Designing a minibinder against a universal stress protein

This site on a universal stress protein from Streptomycetaceae mixes exposed leucines with charged and polar side chains, spread over helices and loops. A binder has to cover the greasy parts without stripping water from polar groups that it cannot then satisfy.

Target sequence: MEVPEGIGADRRREAMAGQVRVIVGVGSSLSALAAVRRAVREAEQRDAVLVPVAAWQPEDDPLRPLSELEHAARRRLDTVFEQAFGGYPRGVLLHPEVVRAEPGQALVAAADRSSDLLVVGAGRPGRVSGLRHGGVARYCRGHAGCPVLVVPATDLLDDPAGDLAPAAARCRTGLAYQV

Starting 67-residue minibinder: MVFDEEELDVLAELYEKFPDRIRIYRDGDRVVFELRNPRTGEALRIIASDNFSTPEDLERFLRSRRR

Here is the predicted structure of the unmutated complex.
Amino acid sequence: MEVPEGIGADRRREAMAGQVRVIVGVGSSLSALAAVRRAVREAEQRDAVLVPVAAWQPEDDPLRPLSELEHAARRRLDTVFEQAFGGYPRGVLLHPEVVRAEPGQALVAAADRSSDLLVVGAGRPGRVSGLRHGGVARYCRGHAGCPVLVVPATDLLDDPAGDLAPAAARCRTGLAYQV
Amino acid sequence: MVFDEEELDVLAELYEKFPDRIRIYRDGDRVVFELRNPRTGEALRIIASDNFSTPEDLERFLRSRRR
Repeated sequence: MEVPEGIGADRRREAMAGQVRVIVGVGSSLSALAAVRRAVREAEQRDAVLVPVAAWQPEDDPLRPLSELEHAARRRLDTVFEQAFGGYPRGVLLHPEVVRAEPGQALVAAADRSSDLLVVGAGRPGRVSGLRHGGVARYCRGHAGCPVLVVPATDLLDDPAGDLAPAAARCRTGLAYQV
Repeated sequence: MVFDEEELDVLAELYEKFPDRIRIYRDGDRVVFELRNPRTGEALRIIASDNFSTPEDLERFLRSRRR
């Protein structure tokens, strides 16, 4: 017996658009690429909306016009998905964001629900001081109100046998229907 | 983006472990390190143009960096 709120066709579509989310930081490092690949798998497993966040700020290059920095962030977003999957992944609903902010602040602000999963690349390690993660990952761990998954570049080494993309046998068939 | 030494080590390790799944080629202005899944045909494509001007330079570097 279904709950009376089982007018689920309308409410579930609206709820899916705004409920379970996987937020992922978009950057140019190999760990950022690994993070995007991991985030798509997590979103598929959770039937979640994927929210890629490409942050930019004037400090990225004080000599460049702000419009060029914003365009670079938009291209970075397109590029990381092109590199990871040959384009935007099928079968996952994407709500990309391009935000003028410090990257960690942008990610924490985007991942504003305790039910979110925030996926971030480990960044370039600061191992000299015993630090193993870059500043963005450390900021997210210290400030996010949701679970944070930190993904190292070496995750790419664990993917070669079949994790570069969902195998057809492991892929949800729904990926084939979302061209 | 310019890869640092640790990132280049990841590429070198991929190259060493999966040599028959990797192609290194030029695509327009880009030097591409491609790792293919032989079962699905899908590929991961890493753009290394900021570190290397030609595919030959990248492959030479990776061979010298292996072990």

Every structure and binding effect here is a computed estimate, presumably reasonable but never measured. Each variant was made from the parent, meaning the best design at that point, and edits always name binder residues.

The first variant was V10W/L35A. V10, on the binder's first helix, lay against target L30, and L35, on its second strand, against target L164. With both edits applied, contact with the target was predicted to weaken greatly. The tryptophan also reached target A153, T154 and L157, while the alanine had no steady partner. An oversized ring or lost strand packing could explain the drop.

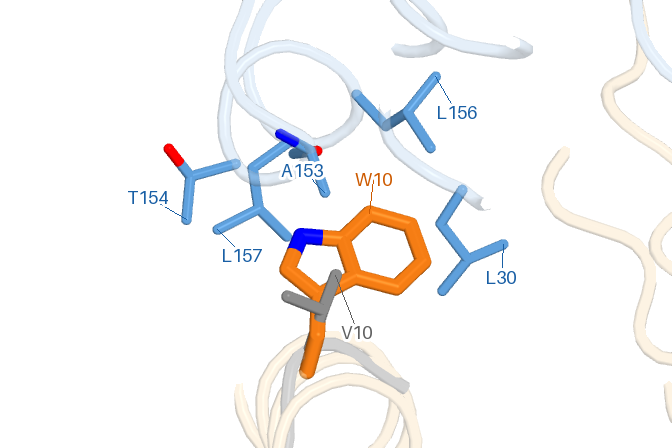
V10W beside target L30, A153, T154, L156 and L157, with the old side chain gray, the new one orange and target residues blue. Each close-up shows one of several predicted models, with close polar atoms joined by dashes; a bond that most other predictions lack is treated as absent in the text.

V2W/F18M changed two loop residues. The backbone of V2 hydrogen-bonded to target R124, and F18 grazed target L157 and P160. Predicted binding went down. W2 kept the bond, which needs no particular side chain, and M18 made no lasting contact. These small changes do not clearly explain the loss.

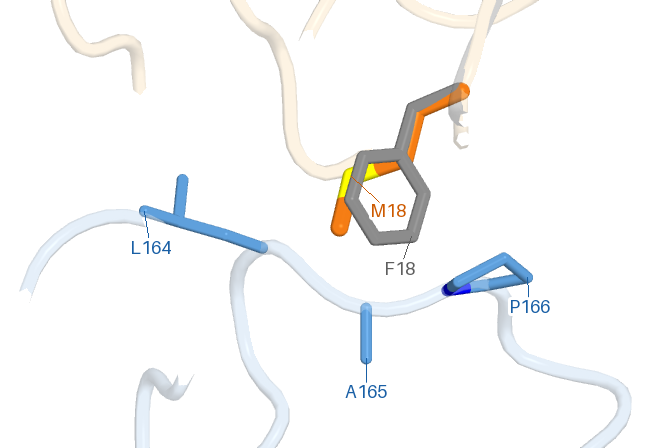
F18M near target L164, A165 and P166, with the old binder laid onto the new pose.

E7F/F18L edited the same lightly engaged F18 along with helix residue E7, which lay on target L30, hydrogen-bonded to its backbone and formed a salt bridge with target R124. In silico, affinity declined sharply. No reliable pose emerged, so new contacts could not be read. Losing the carboxylate is a plausible cause, since phenylalanine can make neither polar interaction.

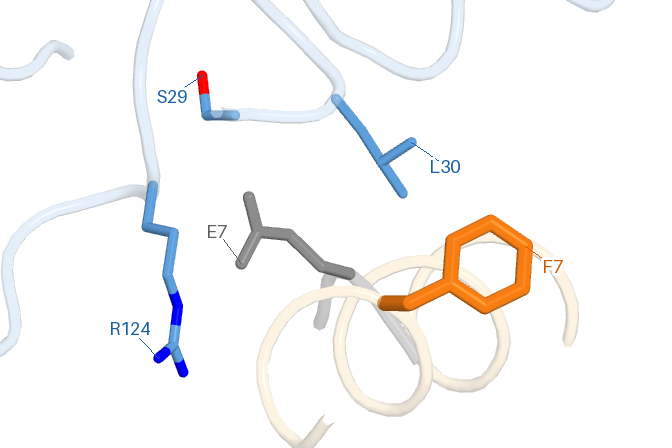
E7F with target S29, L30 and R124.

In E6V/N37V, valines replaced E6, a helix residue resting on target P125, and N37, a second-strand residue brushing target A161 and G162. The computed effect on binding was unfavorable. Neither valine held a steady contact, and a new salt bridge from binder R45 to target E82 did not compensate. Valine may have been too short at one or both positions.

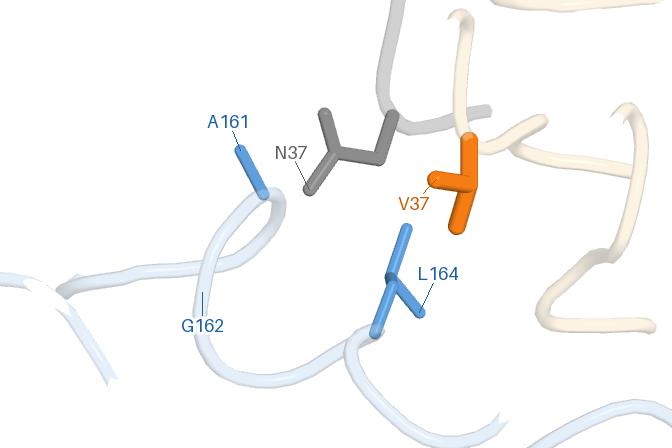
N37V with target A161, G162 and L164.

V10M/I47S altered V10, beside target L30, and third-strand I47, which lay against target Q83 and hydrogen-bonded to it through the backbone. Carrying these edits, the design was expected to bind far more weakly. M10 added target A153, T154 and L157, but S47 hardly reached Q83 and lost the bond. A loosened strand probably outweighed any gain on the helix.

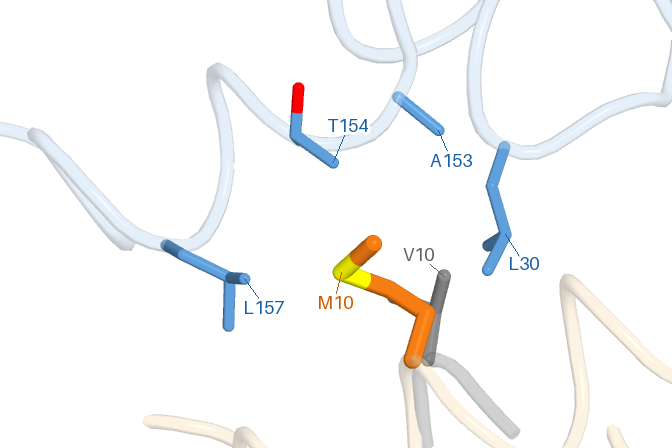
V10M with target L30, A153, T154 and L157.

V10L/I47F replaced the same pair, the neighbors of target L30 and Q83. With these edits, the modelled interaction strengthened, and the variant became the parent. L10 spanned target L30, A153 and L157. F47 kept the backbone bond and spread over target T79, E82 and Q83. Leucine plausibly suited the hydrophobic patch, while a flat ring can cover the carbon portions of polar side chains. Either edit, or both, could have supplied the gain.

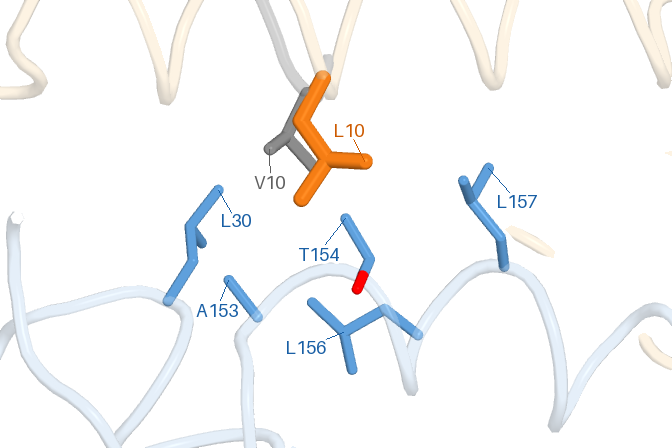
V10L with target L30, A153, T154, L156 and L157.

F3L/F47I exchanged two rings for aliphatic side chains: loop residue F3, on target L30, and F47, on target T79, E82 and Q83. Predicted binding fell. L3 still touched L30, but I47 retained only its packing against Q83. This fits a useful role for the ring at 47, although F3L may have contributed.

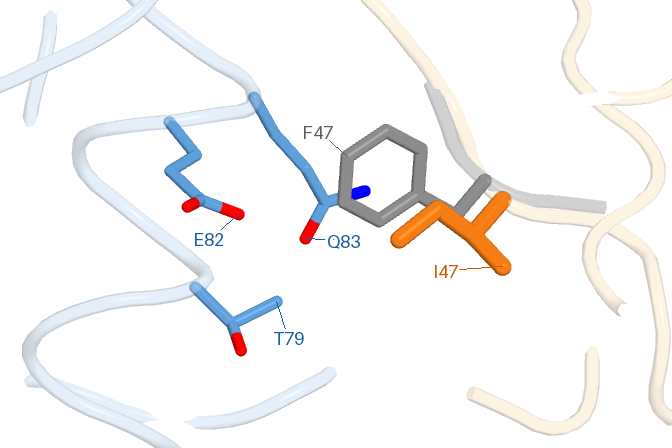
F47I with target T79, E82 and Q83.

D4P/F47L changed that ring again, together with D4, a loop residue at the fringe of target R124. Computed affinity dropped far below the parent's. L47 held target Q83 but not T79 or E82. P4 had no steady partner, and binder V2 and E7 lost their links to R124. Proline restricts the backbone and may have reshaped the loop, compounding the loss of the ring.

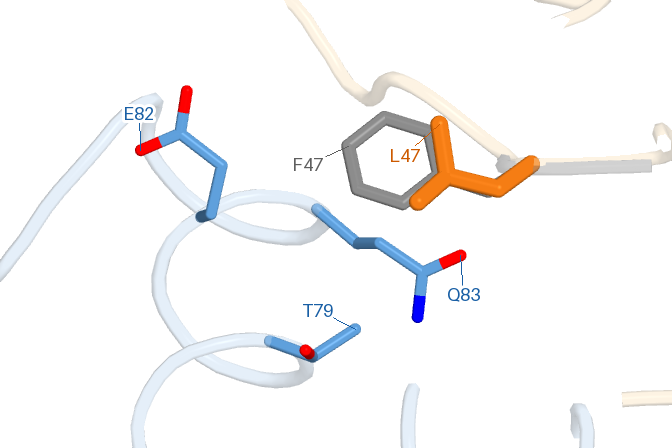
F47L with target T79, E82 and Q83.

M1R/E7V replaced the terminal M1, which lay on target S28 and S29, and E7, the partner of target L30 and R124. The prediction was strongly unfavorable. V7 touched L30 without the hydrogen bond or salt bridge, and R1 put a positive charge near R124. Binder F3 also left L30. Attraction had probably given way to repulsion.

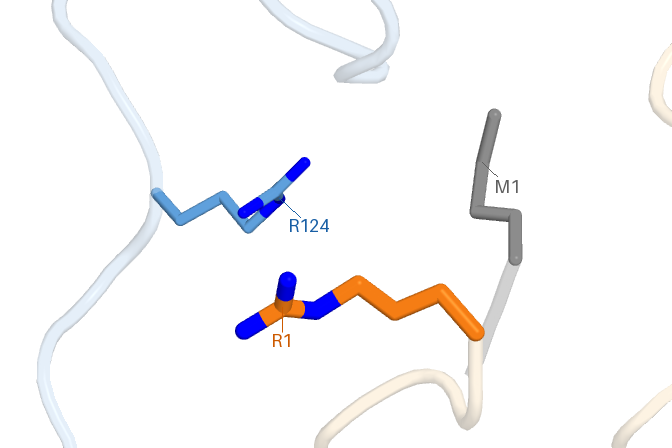
M1R near target R124, with the old binder laid onto the new pose.

M1G/E7M put uncharged residues at the same positions, beside the target's serines, L30 and R124. The resulting design was predicted to be a much weaker binder. G1 only skimmed S28, and M7 lay on L30 without the glutamate's polar bonds. No positive charge had been introduced, which suggests that losing the original contacts was costly in itself.

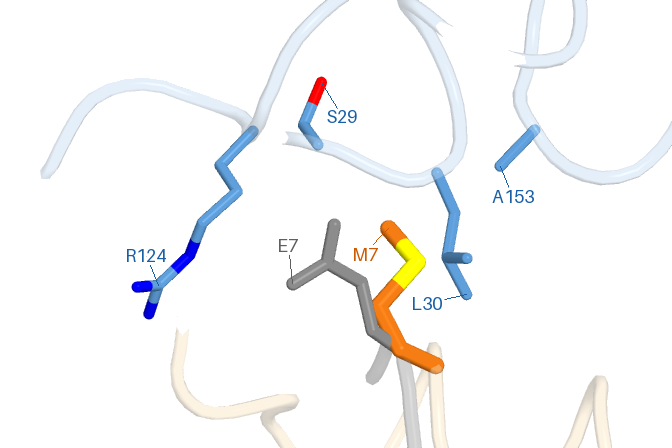
E7M with target S29, L30, R124 and A153.

M1T/L35I changed M1, on target S28 and S29, and L35, which in this parent rested on target P160. With this pair, binding was expected to strengthen, and the variant became the new parent. T1 kept S28, I35 kept P160, and binder L44 gained target A161, while binder V2 lost its bond to R124. Beta-branched isoleucine may have steadied the strand, but the contacts offer no clear explanation.

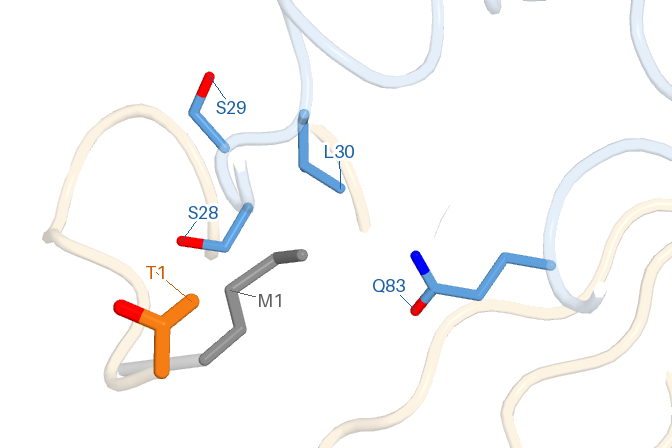
M1T with target S28, S29, L30 and Q83.

L11M/E13Q edited the helix, where L11 touched target L30 and E13 touched target L157. Predicted binding stayed about level, and the parent was retained. M11 made only glancing contact with L30, while Q13 stayed on L157. That contact presumably relies on the side chain's carbons more than its charge.

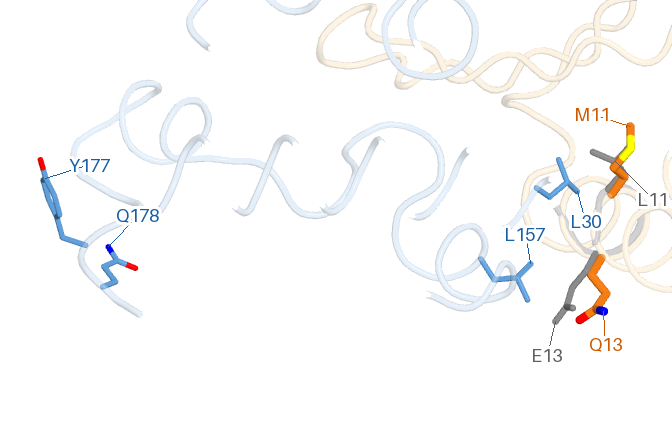
E13Q and L11M with target L30, L157, Y177 and Q178.

E7R/R30L replaced E7, still on target L30 and bonded to its backbone though no longer bridged to R124, and second-strand R30, which formed a salt bridge with target E82. In silico, affinity fell steeply. R7 touched target L30 without the hydrogen bond, and the new leucine found no steady partner. The pose shifted, and binder T1, F3 and R21 lost contacts. The removed polar interactions may have helped position the binder, and arginine near target R124 may have added repulsion.

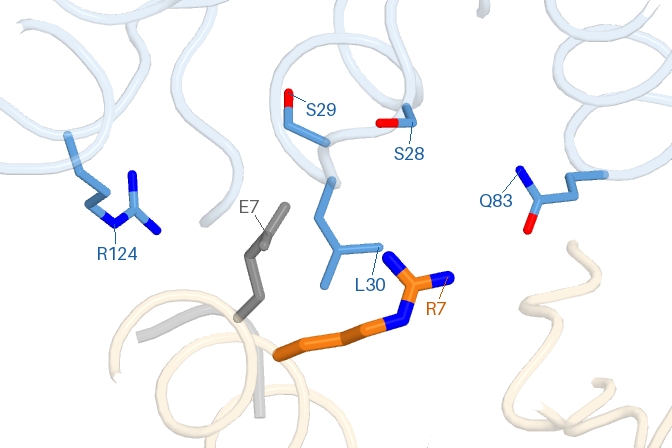
E7R with target S28, S29, L30, Q83 and R124.

T1L/I35Y enlarged T1, on target S28, and I35, on target P160. The predicted effect was unfavorable. Both new residues kept those partners, while binder R45 stopped packing against target Q83. The contacts say little about why, but the extra bulk brought neither position a new partner.

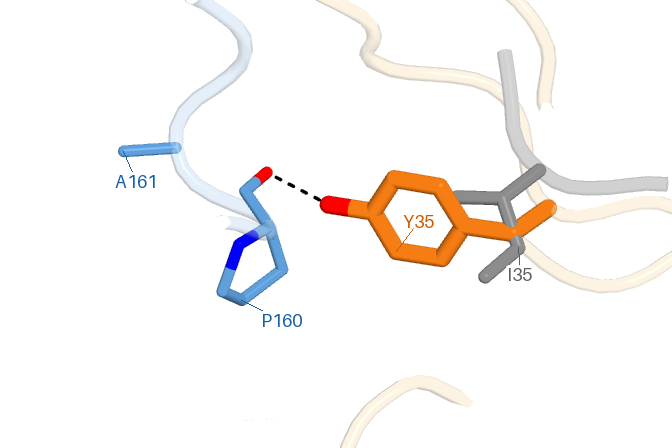
I35Y with target P160 and A161.

D4Q/A43V changed D4, at the edge of target R124, and third-strand A43, which lightly met target Q83, A84 and A161. Carrying these edits, the design was modelled as binding much like the parent, which stayed. Q4 settled against R124, and V43 remained marginal. Both positions seemed to tolerate modest changes.

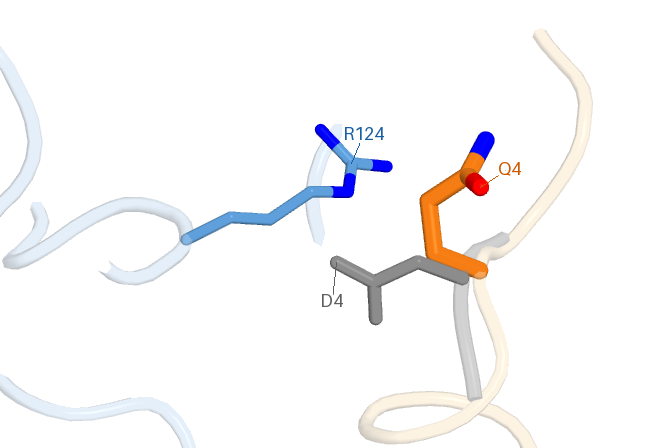
D4Q with target R124.

L11I/E13N returned to the helix residues lying on target L30 and L157. Binding was predicted to persist essentially unchanged, so the edits were not kept. I11 and N13 held the same partners, again suggesting that the charge at 13 was dispensable.

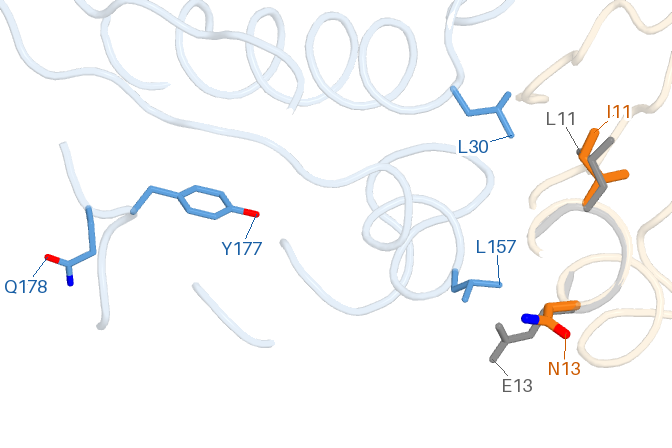
E13N and L11I with target L30, L157, Y177 and Q178.

The best design overall was M1T/V10L/L35I/I47F, with a confidently modelled interface and far better predicted binding than the start.

Final sequence: TVFDEEELDLLAELYEKFPDRIRIYRDGDRVVFEIRNPRTGEALRIFASDNFSTPEDLERFLRSRRR

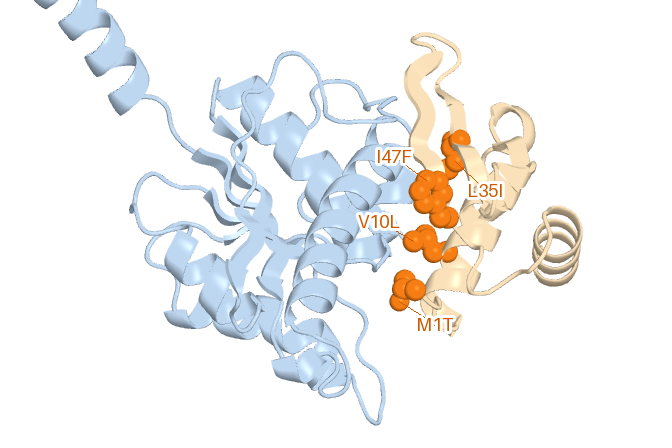
The final complex, with the target pale blue, the binder pale orange and the side chains that differ from the start as orange spheres.

The predictions favor a binder that surrounds target L30 and L33 with hydrophobic side chains, here F3, L10, L11, L44 and I46, with L10 also reaching target A153 and L157. They favor an aromatic ring at binder position 47 across target T79, E82 and Q83, with the backbone at 45 and 47 hydrogen-bonded to Q83. They also favor glutamate at 7 for the backbone of target L30, arginine at 30 for target E82, threonine at 1 beside target S28, and isoleucine at 35 against target P160. Conservative changes appear acceptable at binder positions 4, 11, 13 and 43.

Because the edits came in pairs, these preferences are inferences. The most consistent warnings are against replacing binder E7 or giving up the ring at 47. With less support, the predictions also disfavor proline at 4, arginine or glycine at 1, tryptophan at 10, and a very small or bulky residue at 35.